Tuning an antibody against a bacterial fibronectin type-III domain

The surface this antibody covers is a stretch of beta strands and their adjoining loops, with a mix of aromatic, aliphatic and polar side chains. It belongs to a fibronectin type-III domain-containing protein from Burkholderiales. Every structure here is computed, and every gain, loss or tie is a computational estimate rather than a measurement.

Target sequence: MTAFTRSFLLRSVAALIISGSLAACGGGGDVTVVASPAVAPLTLALTRVGPEAVQVDWSDDSYVASFQVVRDGYPLATVTTTSLVDASVLVNETYCYQVQGYDAAGQLVAATSSGCITIIP

Starting antibody Fv: VH: QVQLQESGAGLVKPSETLSLTCGVAGGSIRGNPWSWIRQPPGKGLEWIGEIFVGVGANYNPSLKSRVTISVDTSKSQFSLKLSSVTAADTAVYYCARPGRLRYNDSGFDYWGQGTLVTVSS VL: DIQMTQSPSILSASVGDRVTITCRASQSISNRLAWYQQKPGKAPTLVIYDASTLQSGVPSRFSGTESGTEFTLTISSLQPDDFATYYCQQYYFAPLTFGQGTKLEIK

Predicted structure:
Amino acid sequence: MTAFTRSFLLRSVAALIISGSLAACGGGGDVTVVASPAVAPLTLALTRVGPEAVQVDWSDDSYVASFQVVRDGYPLATVTTTSLVDASVLVNETYCYQVQGYDAAGQLVAATSSGCITIIP
Amino acid sequence: QVQLQESGAGLVKPSETLSLTCGVAGGSIRGNPWSWIRQPPGKGLEWIGEIFVGVGANYNPSLKSRVTISVDTSKSQFSLKLSSVTAADTAVYYCARPGRLRYNDSGFDYWGQGTLVTVSS
Amino acid sequence: DIQMTQSPSILSASVGDRVTITCRASQSISNRLAWYQQKPGKAPTLVIYDASTLQSGVPSRFSGTESGTEFTLTISSLQPDDFATYYCQQYYFAPLTFGQGTKLEIK
């Protein structure tokens, strides 16, 4: 199943997925870090759906006009849905995905954390 | 070594469909994106779109309503169709592939020789 | 879409000169930038990828650098074979986009 670091994001002035607030050291309290324009957190799920196929699912966001599915740092696909089947994967390889949501002006407004899956025979 | 070669009619009438095929030799057509890029005479380069076998096609929004890119894996070929052409579509058309997409270390390092398509009334 | 703006459009230089061509992206593209050389009647050839990595077989007089959204291609000592048109291209965000080109001419 998917392992996500959830964070709270506001759409107003600026918000970002809070990294390190939970996984880092066992710090006592949650800290909201604002580093750039507001980016809403999305959830990501990766499911093996065939010998050489991975289904990528993510949560929606009302401000997103299009999603870019990024695999290992390359823009694999641009879609308006919340799901993609990647049937281009190879056995014994590990693939890492992130989904980025862009508004109609091309600004990044939502994103998942990066998630990885290894394609075991 | 991967080798790419464009083929198709060099003259197309206005309002008709431009159709080109790229033959791929010396490498697998699966697991890579395959792109079409054009260059009007004396002008710069424009990315038309790409196809990822097992994922789908991704098109330049400026051309999306008129473009179809497809692949025939049994023939190791991918194709471009551009409908409703005008004189503005006169260009040298290239097929191309990025070198090593999986490792984020690539521009287009495999290009066909290019083929001129003239749209003439 | 990410615009790539090259300067200059035309550059006149002599053999042995050090030349620099710049390319500016309209937003951050990380290091996802390539440089191509194109000679008349030929397909472009990859010179630099990932902003600064020299493609195999390209002479070491070519180099690339980045600073923020500004990228440069430098030829340290121009050779006769280097007179060509040069294009930058980003591959960070679809649609993939090219600069408008810089023609490097013999003076």

Antibody residues carry H: for the heavy chain or L: for the light chain, and target residues have no prefix. Numbering runs sequentially along each chain. Each variant is built on the template, the best design so far.

Q: H:Asn58 grazes Thr78, and H:Asn104 brushes Asp72 and Gly73. Is the variant with H:p.Asn58Ser and H:p.Asn104Lys predicted to bind less well than the template?

A: No, about as well, and the template stays. The serine skims Leu76 and Ala77, while the lysine rests against Asp72. The opposite charges form no salt bridge, which may be why little changes.

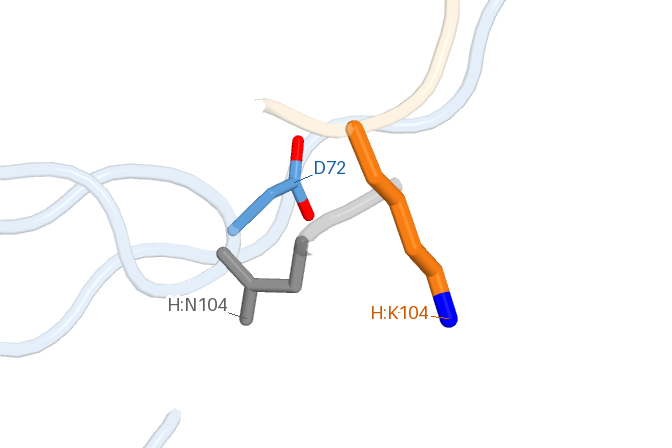
H:p.Asn104Lys beside Asp72, with the old binder overlaid on the new pose, the old side chain gray, the new one orange and target residues blue. The close-ups each come from a single predicted structure, whose polar contacts are dashed; the discussion ignores those that don't recur across predictions.

Q: H:Asp105, in the third heavy-chain loop, has no steady target contact. What happens to predicted binding with H:p.Asp105Tyr?

A: It improves, and this variant becomes the template. The tyrosine hydrogen-bonds to Arg71 and lies against Asp72 and Tyr74. H:Arg100 gains a salt bridge to Asp72 and L:Leu96 meets Tyr74, although H:Leu101 leaves Tyr74 and H:Arg102 leaves Glu93. The ring probably fills unused space while removing a negative charge near an acidic target residue.

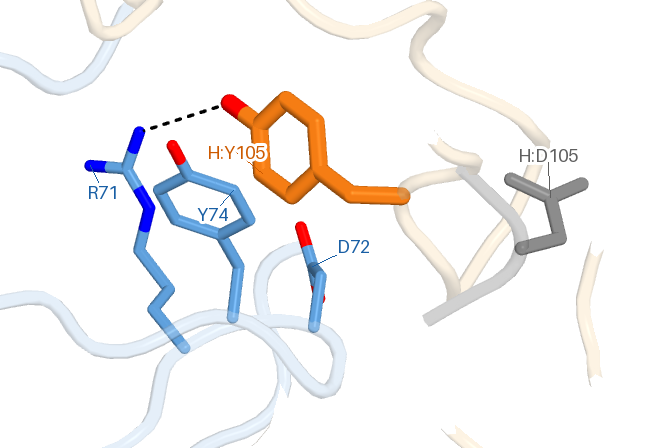
H:p.Asp105Tyr with Arg71, Asp72 and Tyr74, the old binder overlaid on the new pose.

Q: H:Val55 sits against Leu76 and Asp86, and L:Leu96 against Tyr74 and Pro75. Can you tell me whether H:p.Val55Tyr with L:p.Leu96Met improves modelled affinity?

A: No, it drops sharply. The variant has no reliable pose, so its contacts cannot explain the loss. Tyrosine may be too bulky for the valine's place, but either mutation could be responsible.

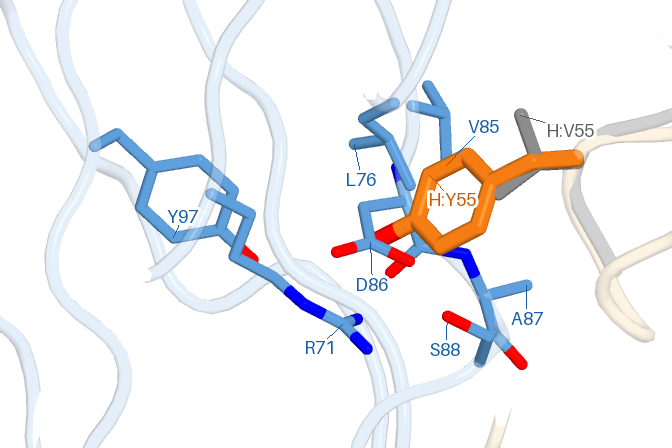
H:p.Val55Tyr placed on the template's pose, near Leu76, Asp86 and Ala87.

Q: H:Phe52 contacts Tyr74 and Leu76, while L:Phe93 contacts Gln68 and Tyr102. Do H:p.Phe52Leu and L:p.Phe93Ser give better predicted affinity than the template has?

A: Yes, far better, and both are carried forward. The leucine fits against Leu76 and Ser88, and the serine hydrogen-bonds to Tyr102. L:Gln27 also reaches the Gly106 backbone, and L:Tyr92 meets Gln100. Trimming two large rings may let the surfaces settle together, though their contributions cannot be separated.

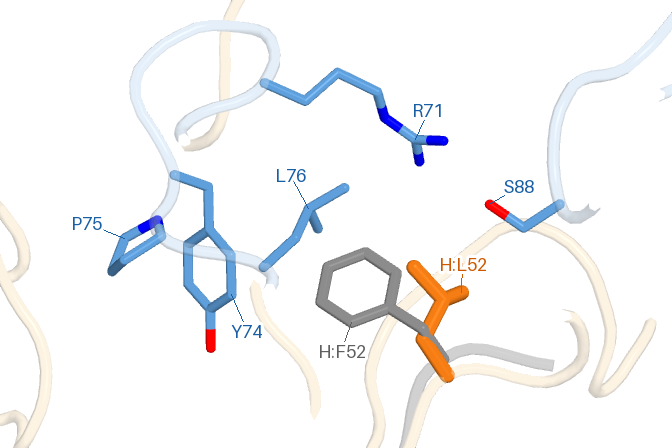
H:p.Phe52Leu with Tyr74, Leu76 and Ser88.

Q: H:Tyr105 lies against Asp72 and Tyr74 and shares a backbone hydrogen bond with Asp72, while L:Leu96 covers Tyr74 and Pro75. Is the variant with H:p.Tyr105Phe and L:p.Leu96Val expected to bind less well?

A: Yes, much less well. The phenylalanine keeps only Tyr74, the valine makes no lasting contact, and L:Tyr92 loses a hydrogen bond to Gln100. Removing the hydroxyl and shortening the leucine together probably loosen the fit around Tyr74.

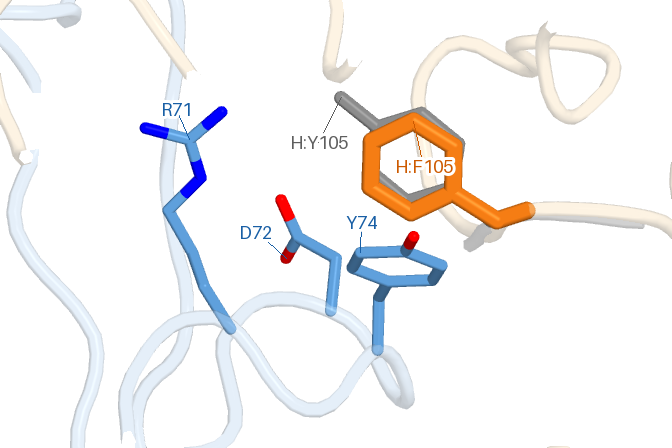
H:p.Tyr105Phe with Arg71, Asp72 and Tyr74.

Q: H:Gly54 makes a backbone-to-backbone hydrogen bond with Ala87. What happens to computed binding if we go with H:p.Gly54Glu?

A: It gets much weaker. The glutamate touches Ala87 without that bond, and the light chain loses its links to Gln100 and Gly106. The loop may need glycine's small size and flexibility, or a negative charge may be unwelcome near Asp86.

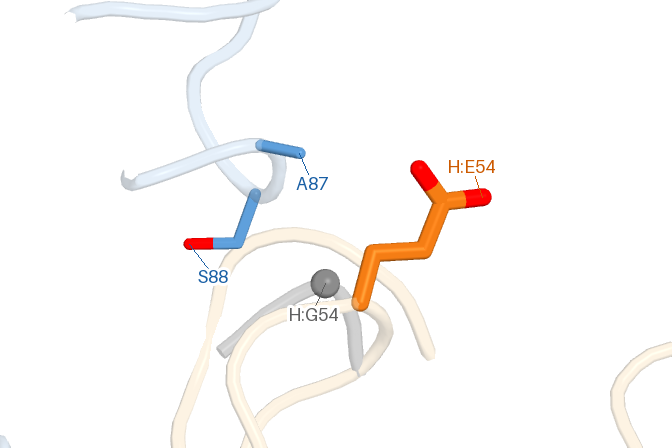
H:p.Gly54Glu beside Ala87 and Ser88.

Q: H:Asn58 now hydrogen-bonds to Thr78, and L:Leu96 still rests on Tyr74 and Pro75. Could you tell me whether H:p.Asn58Gly with L:p.Leu96Phe improves predicted affinity?

A: No, it drops. The glycine has no stable contact, while the phenylalanine keeps both of the leucine's partners. L:Tyr92 trades Gln100 for Gln68, and H:Arg100 gains links to Glu93 and Thr94. Losing Thr78 and Gln100 may outweigh those gains.

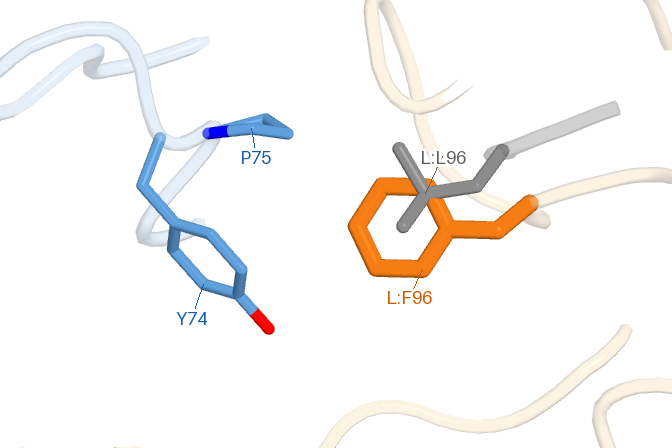
L:p.Leu96Phe with Tyr74 and Pro75.

Q: H:Asn58 has its hydrogen bond to Thr78, and H:Tyr103 leans on Thr94. Do H:p.Asn58Phe and H:p.Tyr103His give better modelled affinity than the template has?

A: Yes, and both join the template. The phenylalanine lies across Ala77 and Thr78, while the histidine keeps Thr94 and adds a hydrogen bond to its backbone. Elsewhere, H:Pro33 reaches Leu76, H:Val55 reaches Leu84, and H:Arg100 pairs with Glu93. Broader packing and the new polar links plausibly repay the loss of the bonds from H:Gly54 to Ala87 and from L:Gln27 to Gly106.

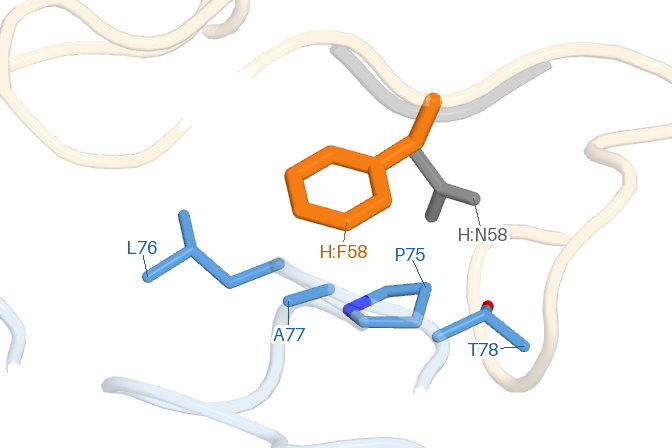
H:p.Asn58Phe with Pro75, Leu76, Ala77 and Thr78.

Q: L:Tyr91 lightly brushes Gly73, Tyr74 and Pro75, and L:Leu96 presses on the latter two. Is the variant with L:p.Tyr91Asn and L:p.Leu96Phe predicted to bind less well?

A: Yes, by a wide margin. Both new side chains reach only Pro75, the asparagine faintly. Heavy-chain contacts shift too, with H:Gly31 losing its bond to Arg71. Poorer enclosure of Tyr74 is a likely cause.

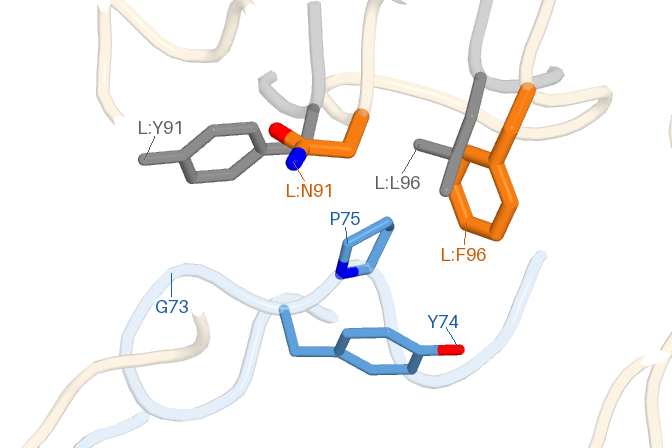
L:p.Tyr91Asn and L:p.Leu96Phe with Gly73, Tyr74 and Pro75.

Q: H:His103 touches Thr94 and bonds to its backbone, while L:Ser93 hydrogen-bonds to Gln68 and Tyr102. What happens to expected binding with H:p.His103Leu and L:p.Ser93His?

A: It gets weaker. The leucine touches Thr94 and Cys96, but its side chain cannot hydrogen-bond. L:His93 lies against Gln68 and Tyr102 and bonds only to Gln68. H:Phe58 also slips off Thr78, and L:Leu96 off Pro75. Extra packing seems a poor exchange for the two polar links.

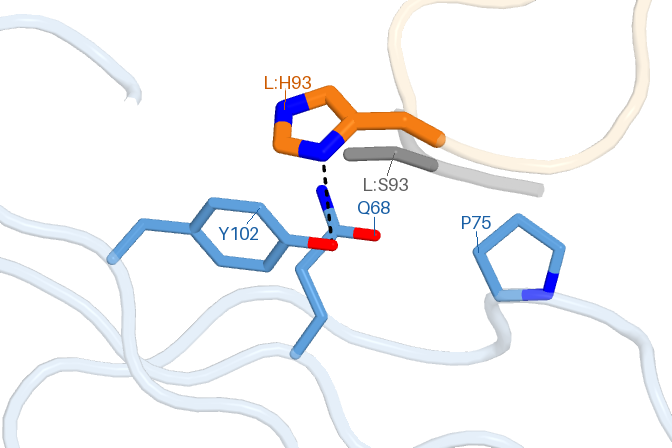
L:p.Ser93His with Gln68, Pro75 and Tyr102.

Q: L:Tyr92 skims Pro75, Gln100, Tyr102 and Leu108, and the backbone of L:Ala94 hydrogen-bonds to Gln68. Can you tell me whether L:p.Tyr92Arg with L:p.Ala94Tyr improves computed affinity?

A: No, it falls steeply, and no trustworthy pose emerges to show why. One guess is that a large ring cannot fit where the alanine's backbone comes so close to the target.

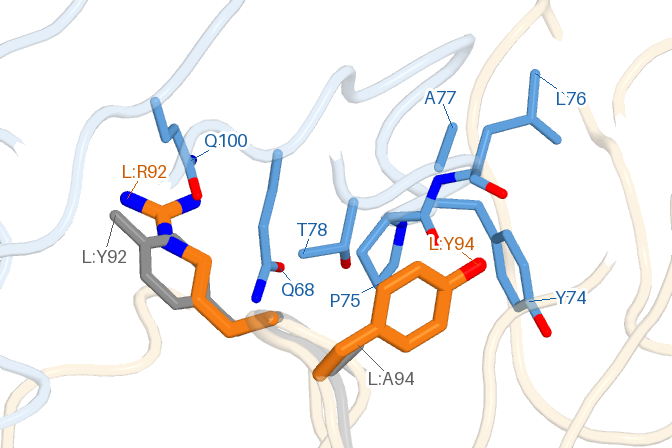
L:p.Tyr92Arg and L:p.Ala94Tyr placed on the template's pose, near Gln68, Pro75 and Gln100.

Q: H:Pro33 nestles against Tyr74 and Leu76. Does H:p.Pro33Leu give better predicted affinity than the template has?

A: No, far poorer. The leucine keeps Tyr74 but loses Leu76, and H:Gly31 lets go of Arg71. Added contacts from H:Gly54 and L:Tyr91 do not compensate. Both proline and leucine are nonpolar, so proline's compact shape and its restraint on the loop are probably what count.

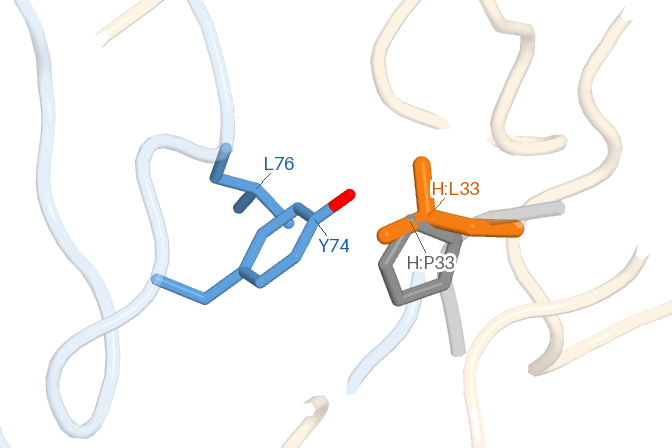
H:p.Pro33Leu with Tyr74 and Leu76.

Q: H:Arg100 forms salt bridges with Asp72 and Glu93, bonds to the Thr94 backbone and rests on Tyr95. Is the H:p.Arg100Glu variant expected to bind less well?

A: Yes, less well. The glutamate holds none of those partners, and H:Tyr105 loses its backbone bond to Asp72. H:Gly31 and H:Pro33 also lose contacts. Reversing the charge likely turns attraction to the acidic pair into repulsion.

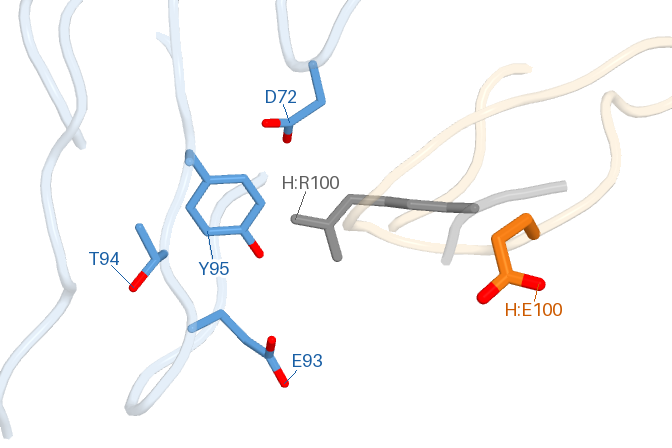
H:p.Arg100Glu with Asp72, Glu93, Thr94 and Tyr95.

Q: H:Val55 now touches Leu84 and Asp86, while H:Arg100 engages Asp72, Glu93, Thr94 and Tyr95. What happens to modelled binding with H:p.Val55Phe and H:p.Arg100Asn?

A: It gets much weaker. The phenylalanine adds Leu76 and Ala77 to the valine's partners, but the asparagine has no steady contact. H:Gly31 loses Arg71, and H:Phe58 loses Thr78. The missing salt bridges probably hurt, and the larger ring may displace its neighbours.

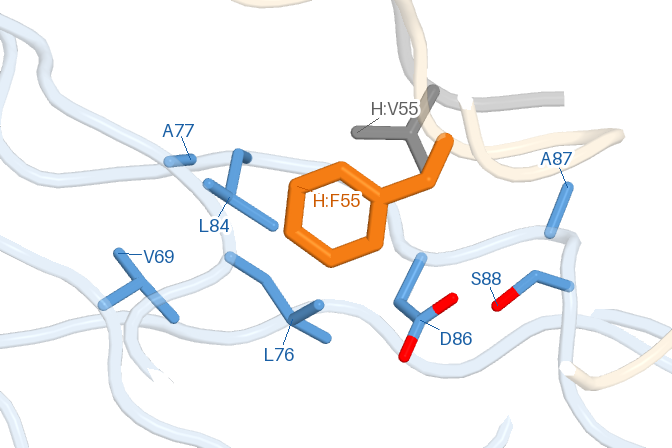
H:p.Val55Phe with Leu76, Ala77, Leu84 and Asp86.

Q: L:Arg32 lies against Gly73 and bonds to its backbone, and L:Leu96 contacts Tyr74 and Pro75. Could you say whether L:p.Arg32Trp with L:p.Leu96Trp improves predicted affinity?

A: No, it drops a long way. The pose is too uncertain for contacts to be read, though two bulky indole rings might crowd the stretch from Gly73 to Pro75.

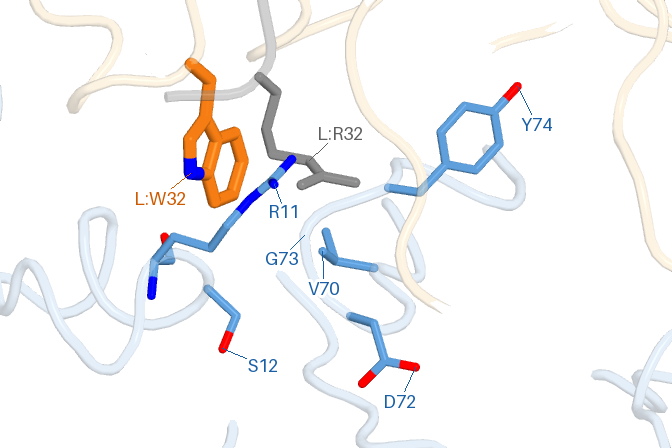
L:p.Arg32Trp near Asp72, Gly73 and Tyr74.

Q: The backbone of H:Gly31 hydrogen-bonds to Arg71, and L:Tyr91 grazes Gly73, Tyr74 and Pro75. Do H:p.Gly31Asp and L:p.Tyr91Phe give better computed affinity than the template has?

A: No, far poorer. Without a dependable pose, the cause stays open. The added charge, the loss of glycine's flexibility or the missing hydroxyl could each contribute.

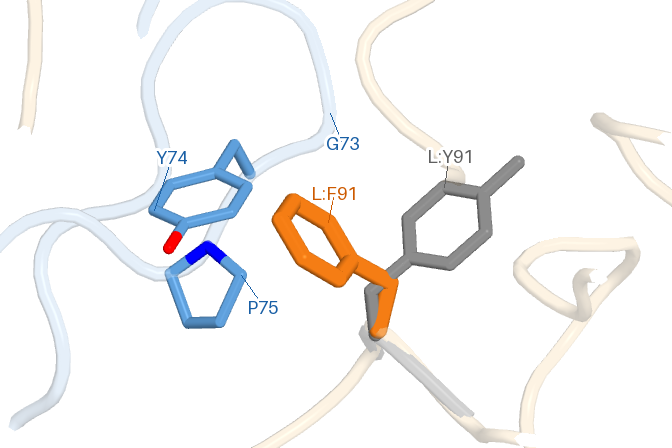
L:p.Tyr91Phe placed on the template's pose, beside Gly73, Tyr74 and Pro75.

The best design overall carries H:p.Phe52Leu, H:p.Asn58Phe, H:p.Tyr103His, H:p.Asp105Tyr and L:p.Phe93Ser. It is predicted to bind far better than the start, and its interface is modelled with confidence.

Final sequence: VH: QVQLQESGAGLVKPSETLSLTCGVAGGSIRGNPWSWIRQPPGKGLEWIGEILVGVGAFYNPSLKSRVTISVDTSKSQFSLKLSSVTAADTAVYYCARPGRLRHNYSGFDYWGQGTLVTVSS VL: DIQMTQSPSILSASVGDRVTITCRASQSISNRLAWYQQKPGKAPTLVIYDASTLQSGVPSRFSGTESGTEFTLTISSLQPDDFATYYCQQYYSAPLTFGQGTKLEIK

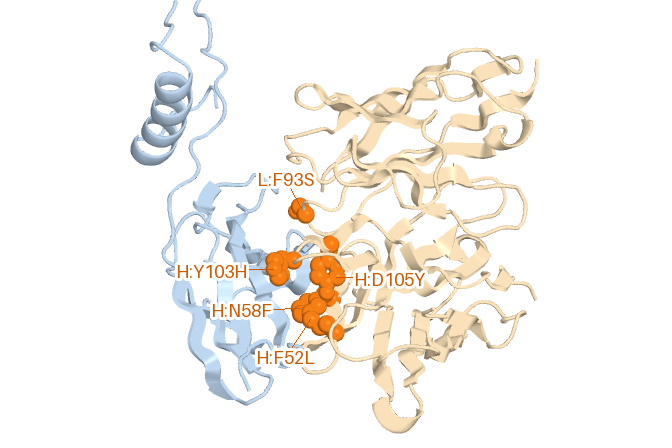
The whole final complex, with the target pale blue, the binder pale orange and the side chains that differ from the start as orange spheres.

For this target, the predictions favor a close fit around Tyr74 and its neighbours. H:Pro33, H:Pro98, H:Tyr105 and L:Leu96 surround that ring, and H:Glu50 hydrogen-bonds to it. Modest aliphatic side chains at H:Leu52 and H:Val55 cover Leu76 and Leu84, while the aromatic H:Phe58 covers Ala77 and Thr78.

Around that core, they favor a long, positive side chain at H:Arg100 for Asp72 and Glu93. They also favor hydrogen-bonding partners: H:His103 for the Thr94 backbone, L:Arg32 for the Gly73 backbone, and the small L:Ser93 for Gln68 and Tyr102. The evidence is cleanest for H:Pro33, H:Gly54, H:Arg100 and H:Tyr105, whose positions are each tested by a single mutation.

The predictions argue against acidic replacements for H:Gly54 or H:Arg100, and against leucine in place of H:Pro33. Less certainly, because those mutations come in pairs, they discourage aromatic rings in place of H:Val55 or L:Ala94 and the replacement of L:Tyr91 or L:Leu96.